# Side-chain swaps in a nanobody designed against a barstar domain

The starting design was a nanobody modelled against a largely helical face of a barstar (barnase inhibitor) domain-containing protein from Azonexus hydrophilus.

Target sequence: MADITVDVKKCQKTTDLLHHLGEALNFPDWYGANFDALFDCLCEASEPSCILLSGLANFATRQPQDFAILLEVLHAACAARAEAEAPLTILIDTPAANVAPWPDA

Starting nanobody: QVQLVETGGGLVQAGGSLRLSCATSGFLFRAVKVGWYRQAPGKERELVASILVRRLLNYADSVKGRFTISRDNAKNTISLEMNSLKPDDTAVYYCNIKIEDDPGKRNWGQGTQVTVSS

Folding the sequences together gives this model.
């Protein structure tokens, strides 16, 4: 179902996660591995349209505040592209209470 | 479709201050990203400051410590306070927002000119 799976189980620091995402998703050279650049790259990309992030439990435990920010940024990017030609869907394999695959709407 | 009007630009001496304002047509409370951008003649538009998901601030290295972005959802305005201005800050300044369910790209206004004399 996902166009690409990005395994992030070894990403313990926020910068490691952001660099890995940029590499795995082939973000442009100007991507600076920060949440602002992540949002822009996700909003401007036409592919992939369905991404599975696997192994986020370790990051969520190590970086709980940045994990919450990551979820907000991913949700915001999906919401911004909801009516685009290539809508973005991001799925996680790490359950949080009452979390559905994004975006719900 | 969100409409944006930038104001507050002008001519100022180096070391001076300006406060730019961006009036939006509404929907600011739904914005997932708000930002100020600038474009000098012959250069590409560049990000100056942004607020992502209401709390993540990002500033261009060249303006850190001198510029402050803010948003007022009740007034549907975004502001850029610019202090210690330098001639290199001379540019047309634009605001932009990204809201949920907004498929448009590059919905730019005319901007407001900031000119910093030495």
């Amino acid at each position: 179902m996902a166009d690409i799976t990005v395994d992030v189980k070894k990403c313990q620091k926020t910068t490691d996660l952001l660099h890995h995402l940029g590499e795995a998703l082939n973000f442009p050279d100007w991507y600076g591995a920060n949440f602002d650049a992540l949002f822009d790259c996700l909003c401007e990309a036409s592919e992939p349209s369905c991404i599975l992030l696997s192994g986020l439990a370790n990051f969520a435990t190590r970086q709980p505040q940045d994990f919450a920010i990551l979820l907000e940024v991913l949700h915001a990017a999906c919401a911004a592209r909801a009516e685009a030609e290539a809508p973005l869907t991001i799925l996680i394999d790490t359950p949080a209470a009452n979390v559905a695959p994004w975006p719900d709407a | 479709q969100v409409q944006l009007v930038e104001t507050g630009g002008g001519l100022v001496q180096a070391g001076g201050s300006l406060r730019l304002s961006c009036a939006t047509s509404g929907f600011l409370f739904r914005a997932v990203k708000v930002g100020w951008y600038r474009q000098a003649p012959g250069k590409e538009r560049e990000l100056v400051a942004s607020i992502l998901v209401r709390r993540l601030l990002n500033y261009a290295d060249s303006v850190k410590g001198r510029f402050t972005i803010s948003r007022d959802n009740a007034k549907n305005t975004i502001s850029l306070e610019m202090n210690s201005l330098k001639p290199d800050d001379t540019a047309v300044y634009y605001c932009n927002i990204k809201i949920e369910d907004d498929p448009g790209k590059r919905n730019w206004g005319q901007g407001t000119q900031v000119t910093v004399s030495s």

Residues were numbered sequentially along each chain, without an antibody scheme. The binder's Val32, Lys33, Leu52 and Lys98 gathered around target Phe39. Lys33 also formed salt bridges with target Asp36 and Asp40, while Ser50 and Asn58 of CDR2 hydrogen-bonded to Asp36. Other CDR2 residues reached target Phe35, Ile69 and Glu72, and CDR3 extended toward Ala80 and Glu83.

All structures, and every verdict on whether a swap strengthened, weakened or maintained binding, came from computation rather than experiment. Each candidate was made from, and compared with, the best design so far, called the parent.

## 1. I99L

Binder Ile99, in CDR3, only grazed target Ala80. Swapping it for leucine was computed to be unfavorable, and the starting design remained the parent. The candidate could not be placed reliably on the target, a result that so marginal a contact did not explain.

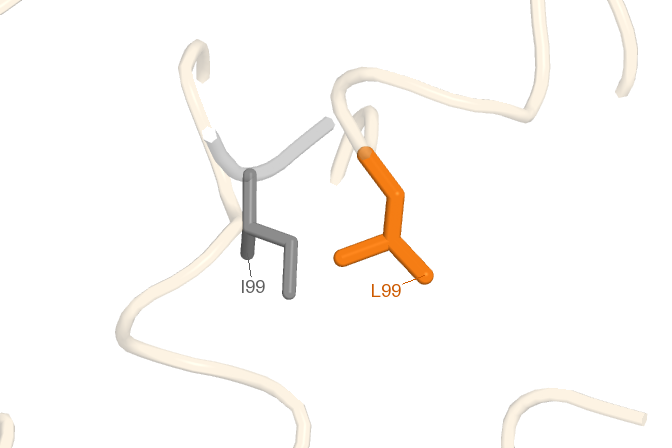
The I99L swap, with the old side chain gray and the new one orange; target residues, blue in the close-ups, were too distant to appear here. In every panel, a dashed line is a polar contact in that particular model; the text counts only contacts that most of the models share.

## 2. K33R

Arginine replaced Lys33, the CDR1 residue that lay against target Phe39 and paired with Asp36 and Asp40. The swap was computed to be unfavorable and was dropped. No dependable binding arrangement emerged although the charge was retained, suggesting that the broader guanidinium group fitted this site less well than lysine's compact amine.

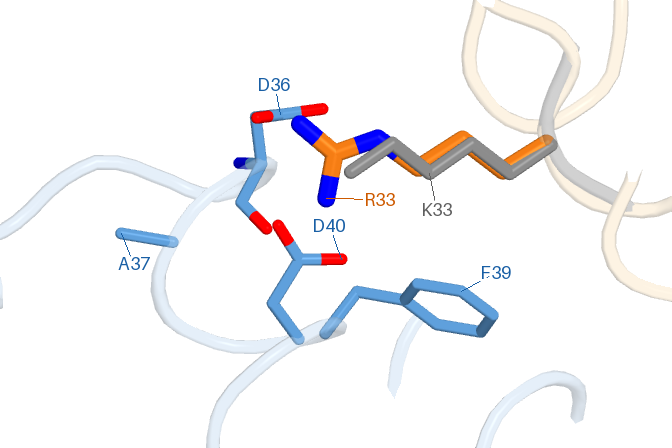
K33R overlaid on the parent's pose, with target Asp36, Phe39 and Asp40.

## 3. N58L

In CDR2, Asn58 touched target Asp36 and hydrogen-bonded to it. Leucine in its place was computed to be favorable, and this candidate became the parent.

Leu58 rested against both Phe35 and Asp36 of the target, and the binder shifted. Its framework Tyr37 now met Asp36 with a hydrogen bond, and Lys33 packed against the same aspartate. Meanwhile, binder Val32 left target Ala76, and Leu52 left Phe35 and Asp36. The gain probably came from covering an aromatic ring with a nonpolar side chain while tyrosine replaced the lost hydrogen bond.

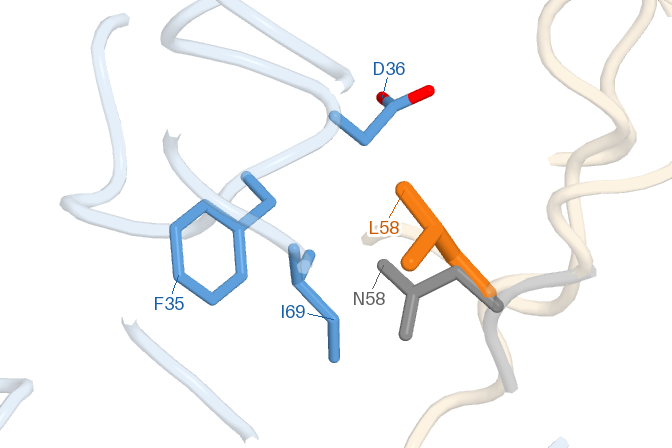
N58L beside target Phe35, Asp36 and Ile69, with the earlier binder overlaid on the new pose.

## 4. L58F

The binder's new Leu58, seated on target Phe35 and Asp36, was exchanged for phenylalanine. This was computed to be strongly unfavorable, so leucine stayed. The candidate's position on the target was uncertain. Hydrophobicity alone was apparently insufficient, perhaps because a rigid ring needed more room than the site offered.

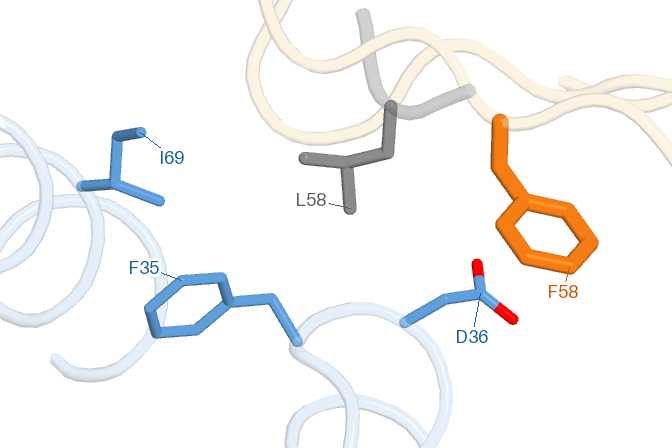
L58F with target Phe35, Asp36 and Ile69.

## 5. L56F

Phenylalanine was introduced at Leu56, a CDR2 residue that leaned on target Ile69. Computed to be strongly unfavorable, the swap was discarded. It gave no convincing complex, possibly because the larger aromatic group could not settle against the helix as leucine had.

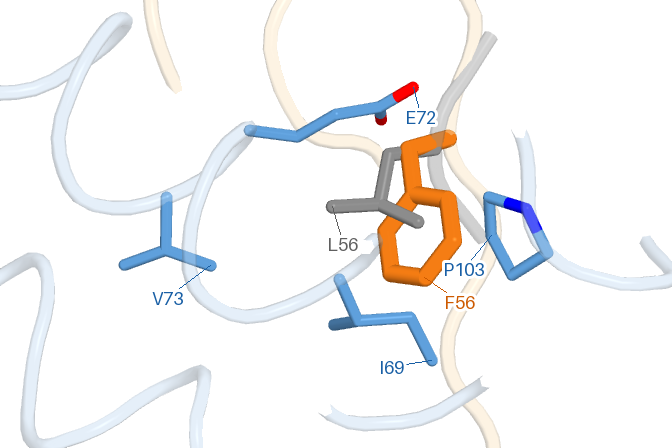
L56F overlaid on the parent's pose, near target Ile69, Glu72 and Val73.

## 6. K33N

This candidate put asparagine in place of binder Lys33, which packed against target Asp36 and Phe39 and bridged to Asp36 and Asp40. The change was computed to be highly unfavorable, and the parent was kept. No trustworthy pose was found. A short, neutral amide could form neither salt bridge and presumably covered less of Phe39.

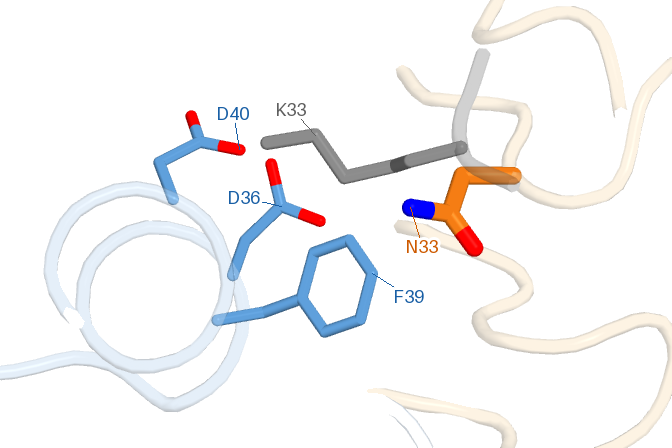
K33N with target Asp36, Phe39 and Asp40.

## 7. S50R

Ser50 of CDR2, a hydrogen-bond partner of target Asp36, became arginine. The result was computed to be strongly unfavorable and was not carried forward. The binder had no well-defined placement. Although arginine complemented the nearby acids in charge, it was probably too large for a spot where several binder residues already surrounded Asp36.

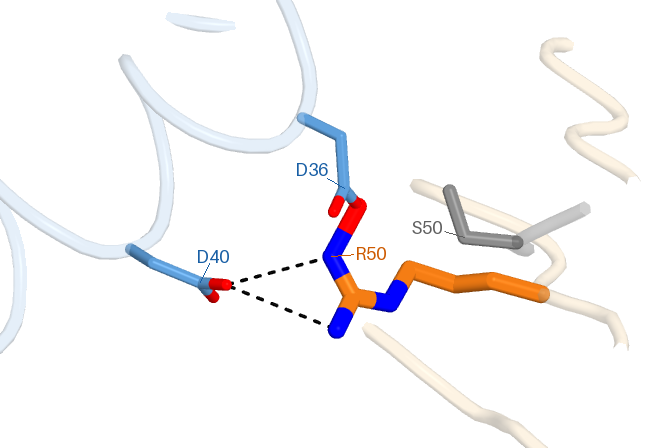
S50R with target Asp36 and Asp40.

## 8. V53I

Binder Val53, in CDR2, contacted target Ala76 in the parent. Lengthening it to isoleucine was computed to be unfavorable, and valine was retained. Ile53 lay against target Glu72 instead, suggesting that the extra carbon traded a snug nonpolar contact for a less suitable acidic neighbour.

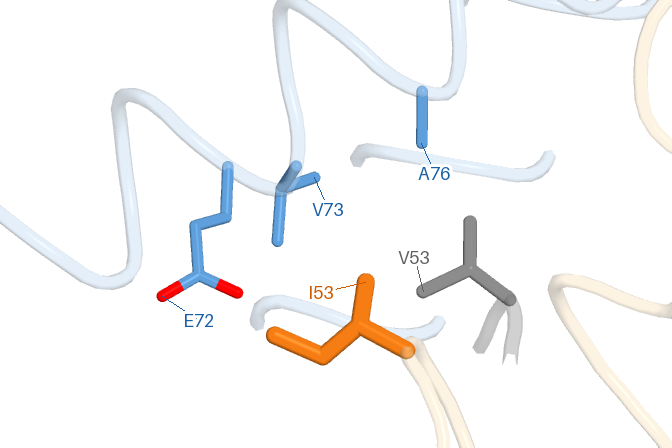
V53I with target Glu72, Val73 and Ala76.

## 9. K33W

Tryptophan took the place of binder Lys33 beside target Asp36, Phe39 and Asp40. This swap was computed to be strongly unfavorable, leaving the parent unchanged. The candidate lacked a credible pose, and its bulky, neutral indole offered no counter-charge to the aspartates. Together with the arginine and asparagine results, this implied a need for both lysine's charge and its slender shape.

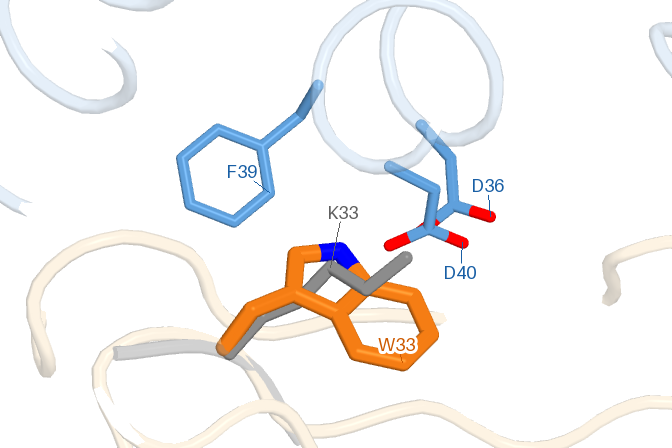
K33W overlaid on the parent's pose, with target Asp36, Phe39 and Asp40.

## 10. L52R

Leu52 of CDR2, which rested on target Phe39, was changed to arginine. The candidate was computed to be highly unfavorable and was set aside. Its binding geometry remained unresolved. A likely cause was the cost of partly burying a charge against the target's nonpolar patch.

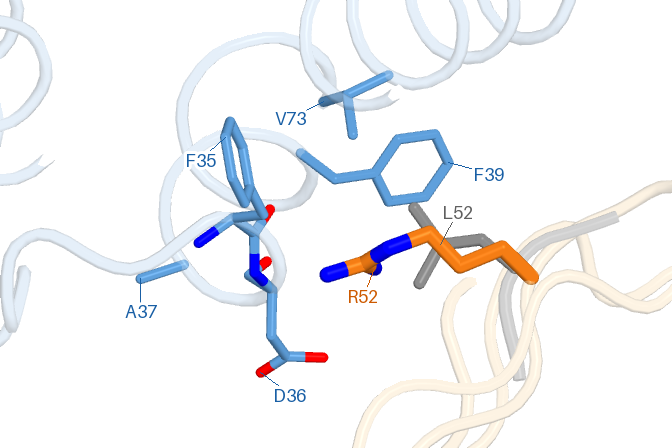
L52R overlaid on the parent's pose, among target Phe35, Asp36, Phe39 and Val73.

## 11. P103H

The binder's Pro103, in CDR3, made only glancing contact with target Glu44. Histidine there was computed to be strongly unfavorable, so proline remained. No reliable complex was predicted. The original contact seemed too slight to account for this, though proline may have helped to hold the loop in shape.

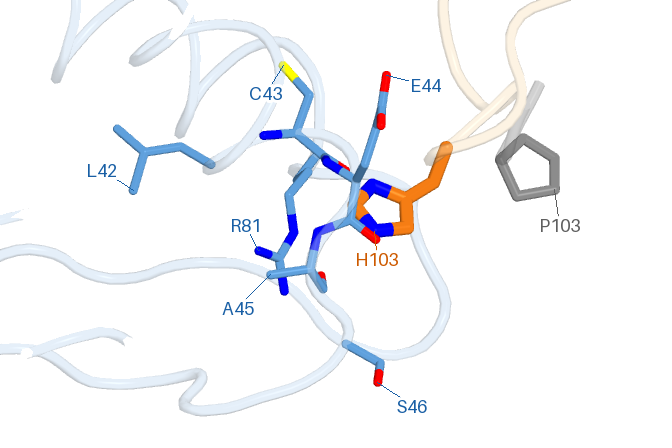
P103H overlaid on the parent's pose, near target Cys43, Glu44 and Arg81.

## 12. K98R

Arginine was substituted for Lys98 of CDR3, which lay along target Phe39, Asp40 and Cys43 and formed salt bridges with Asp40 and Glu44. The swap was computed to be favorable and joined N58L in the parent.

Arg98 kept both salt bridges and packed against Phe39, Cys43 and Glu44. Elsewhere, binder Leu52 reached target Val73, while binder Asp101 gained a backbone hydrogen bond with target Ala80 and a contact with Glu83. Arginine's longer reach and wider charged group may have spanned the two acids more comfortably. The same exchange had been unfavorable at position 33, so its value evidently depended on local geometry.

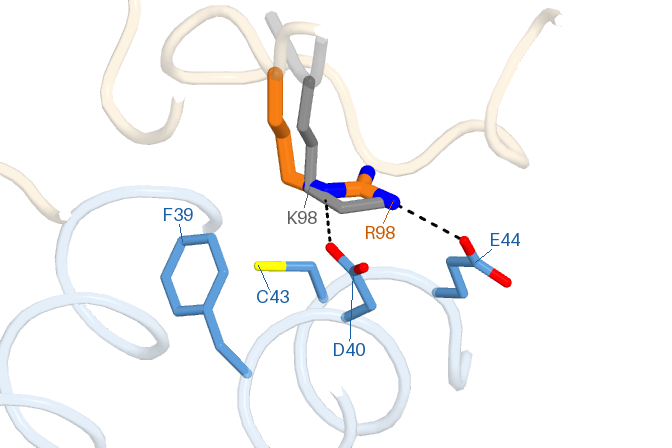
K98R with target Phe39, Asp40, Cys43 and Glu44.

## 13. V53T

Binder Val53, by now just brushing target Ala76, was swapped for threonine. This was computed to be strongly unfavorable, and valine stayed. The candidate could not be positioned with confidence. Because threonine resembles valine in shape, the polar hydroxyl was the likely liability, although the faint contact did not explain the size of the effect.

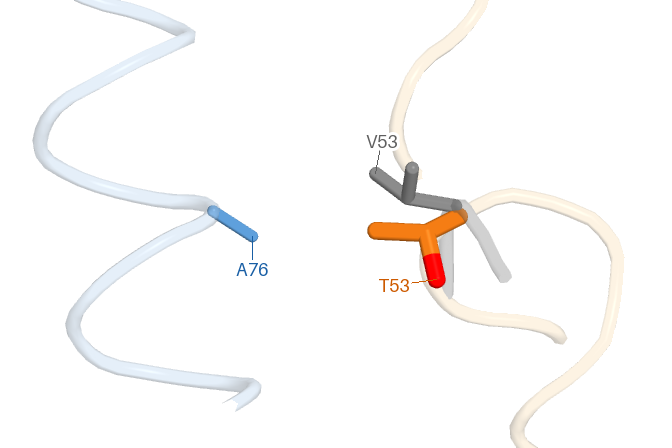
V53T overlaid on the parent's pose, beside target Ala76.

## 14. L52I

In this parent, binder Leu52 touched target Phe39, Val73 and Ala76. Its isomer isoleucine was computed to be favorable and was carried forward with N58L and K98R.

Ile52 retained only the Phe39 contact, while binder Val53 settled onto target Ala76 and binder Pro103 onto Ala80. The packing of Lys33 on target Asp36 and of Arg98 on Phe39 was lost, as was the backbone hydrogen bond from binder Asp101. These contacts gave no clear reason for the gain. Branching nearer the backbone may have steadied CDR2 while keeping the position nonpolar.

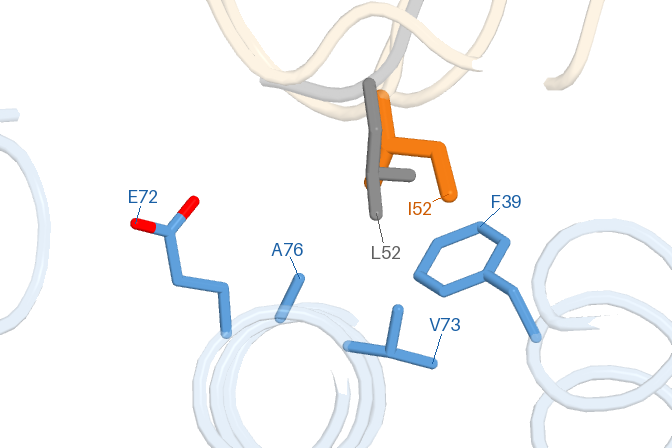
L52I with target Phe39, Glu72, Val73 and Ala76.

## 15. R106D

Arg106 of CDR3 lay against target Trp30 and formed a salt bridge with Glu44. Reversing its charge with aspartate was computed to be strongly unfavorable, and the parent stood. Asp106 sat close to target Asp40 and Glu44, the binder moved, and its Tyr37 no longer packed against Asp36. Replacing an attraction with repulsion between acids was the most plausible explanation.

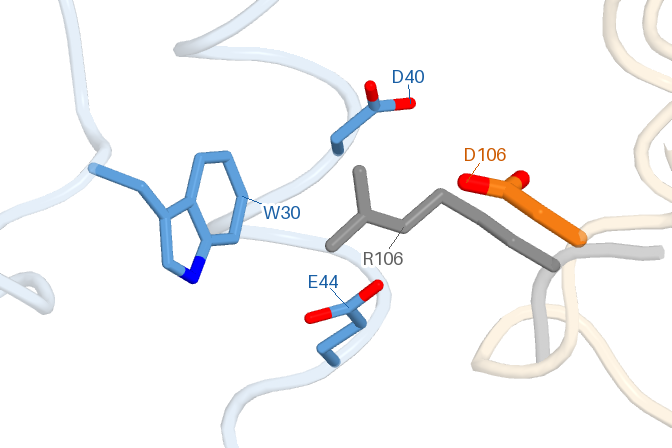
R106D with target Trp30, Asp40 and Glu44.

## 16. P103D

Aspartate replaced binder Pro103, which now rested on target Ala80. Computed to be highly unfavorable, the swap was not kept. Asp103 found no lasting partner, and binder Arg106 lost its contact with target Trp30. Since histidine had also fared poorly, loss of proline's backbone constraint seemed a likelier common cause than charge alone.

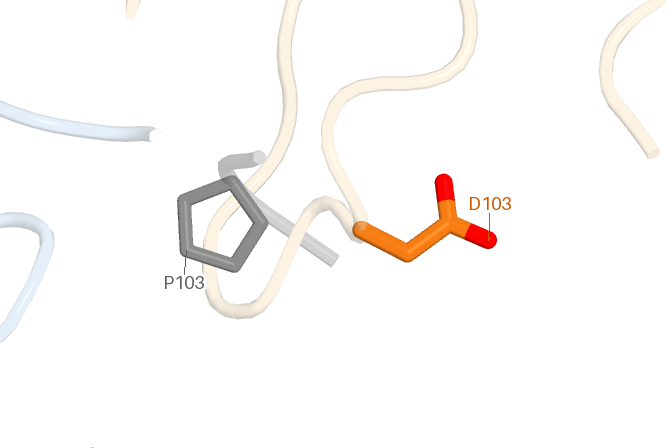
P103D, with the earlier binder overlaid on the new pose and no target residue near enough to show.

## 17. R55S

Arg55 of CDR2 had paired with target Glu72 at the start but had no persistent contact in the parent. Serine there was computed to be roughly neutral, and the parent was retained. Ser55 likewise stayed clear of the target, which probably explained the tolerance. Contacts elsewhere were rearranged: binder Glu100 and Asp101 engaged target Ala80 in place of Pro103, and Lys33 regained packing on Asp36, while Arg98 and Arg106 lost packing on target Asp40 and Trp30, respectively.

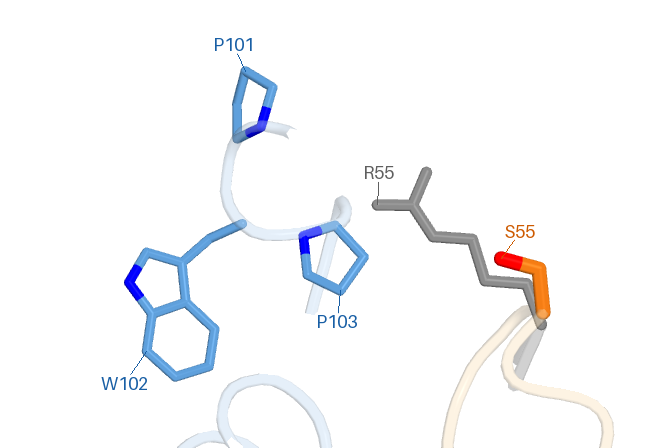
R55S with the target's Pro101, Trp102 and Pro103.

## The final design and the target's preferences

The best design carried L52I, N58L and K98R. It was computed to be far more favorable than the start, and its interface was predicted with confidence.

Final nanobody: QVQLVETGGGLVQAGGSLRLSCATSGFLFRAVKVGWYRQAPGKERELVASIIVRRLLLYADSVKGRFTISRDNAKNTISLEMNSLKPDDTAVYYCNIRIEDDPGKRNWGQGTQVTVSS

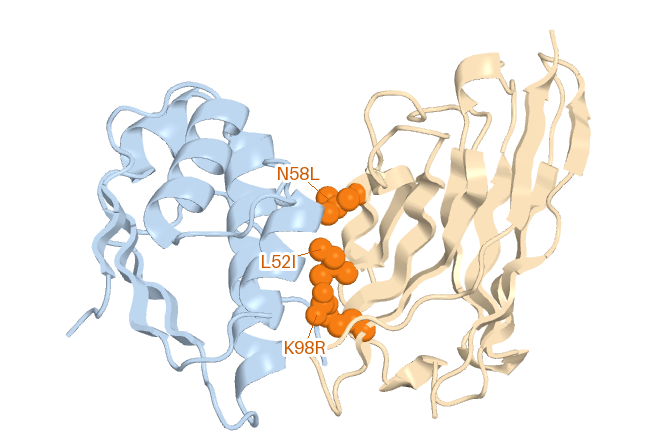
The final complex, with the target pale blue, the binder pale orange and the side chains that differ from the start as orange spheres.

The predictions favored a binder that met the target's acidic residues with well-fitted positive charges: lysine at 33 for Asp36 and Asp40, arginine at 98 for Asp40 and Glu44, and arginine at 106 for Glu44 and the nearby Trp30. Target Asp36 was further enclosed by hydrogen bonds from the small Ser50 and framework Tyr37, and by contact with framework Leu47.

On the neighbouring nonpolar surface, they favored aliphatic side chains of modest size: isoleucine at 52 alongside Val32 on target Phe39, leucine at 58 on Phe35, leucine at 56 on Ile69, and valine at 53 on Ala76. In CDR3, Ile99 and Pro103 were preferred to the alternatives tried, whereas position 55 in CDR2 tolerated serine. Predicted binding suffered with aromatic bulk at 56 or 58, arginine at 50 or 52, a larger or more polar residue at 53, an acid at 106, and every tested replacement of Lys33.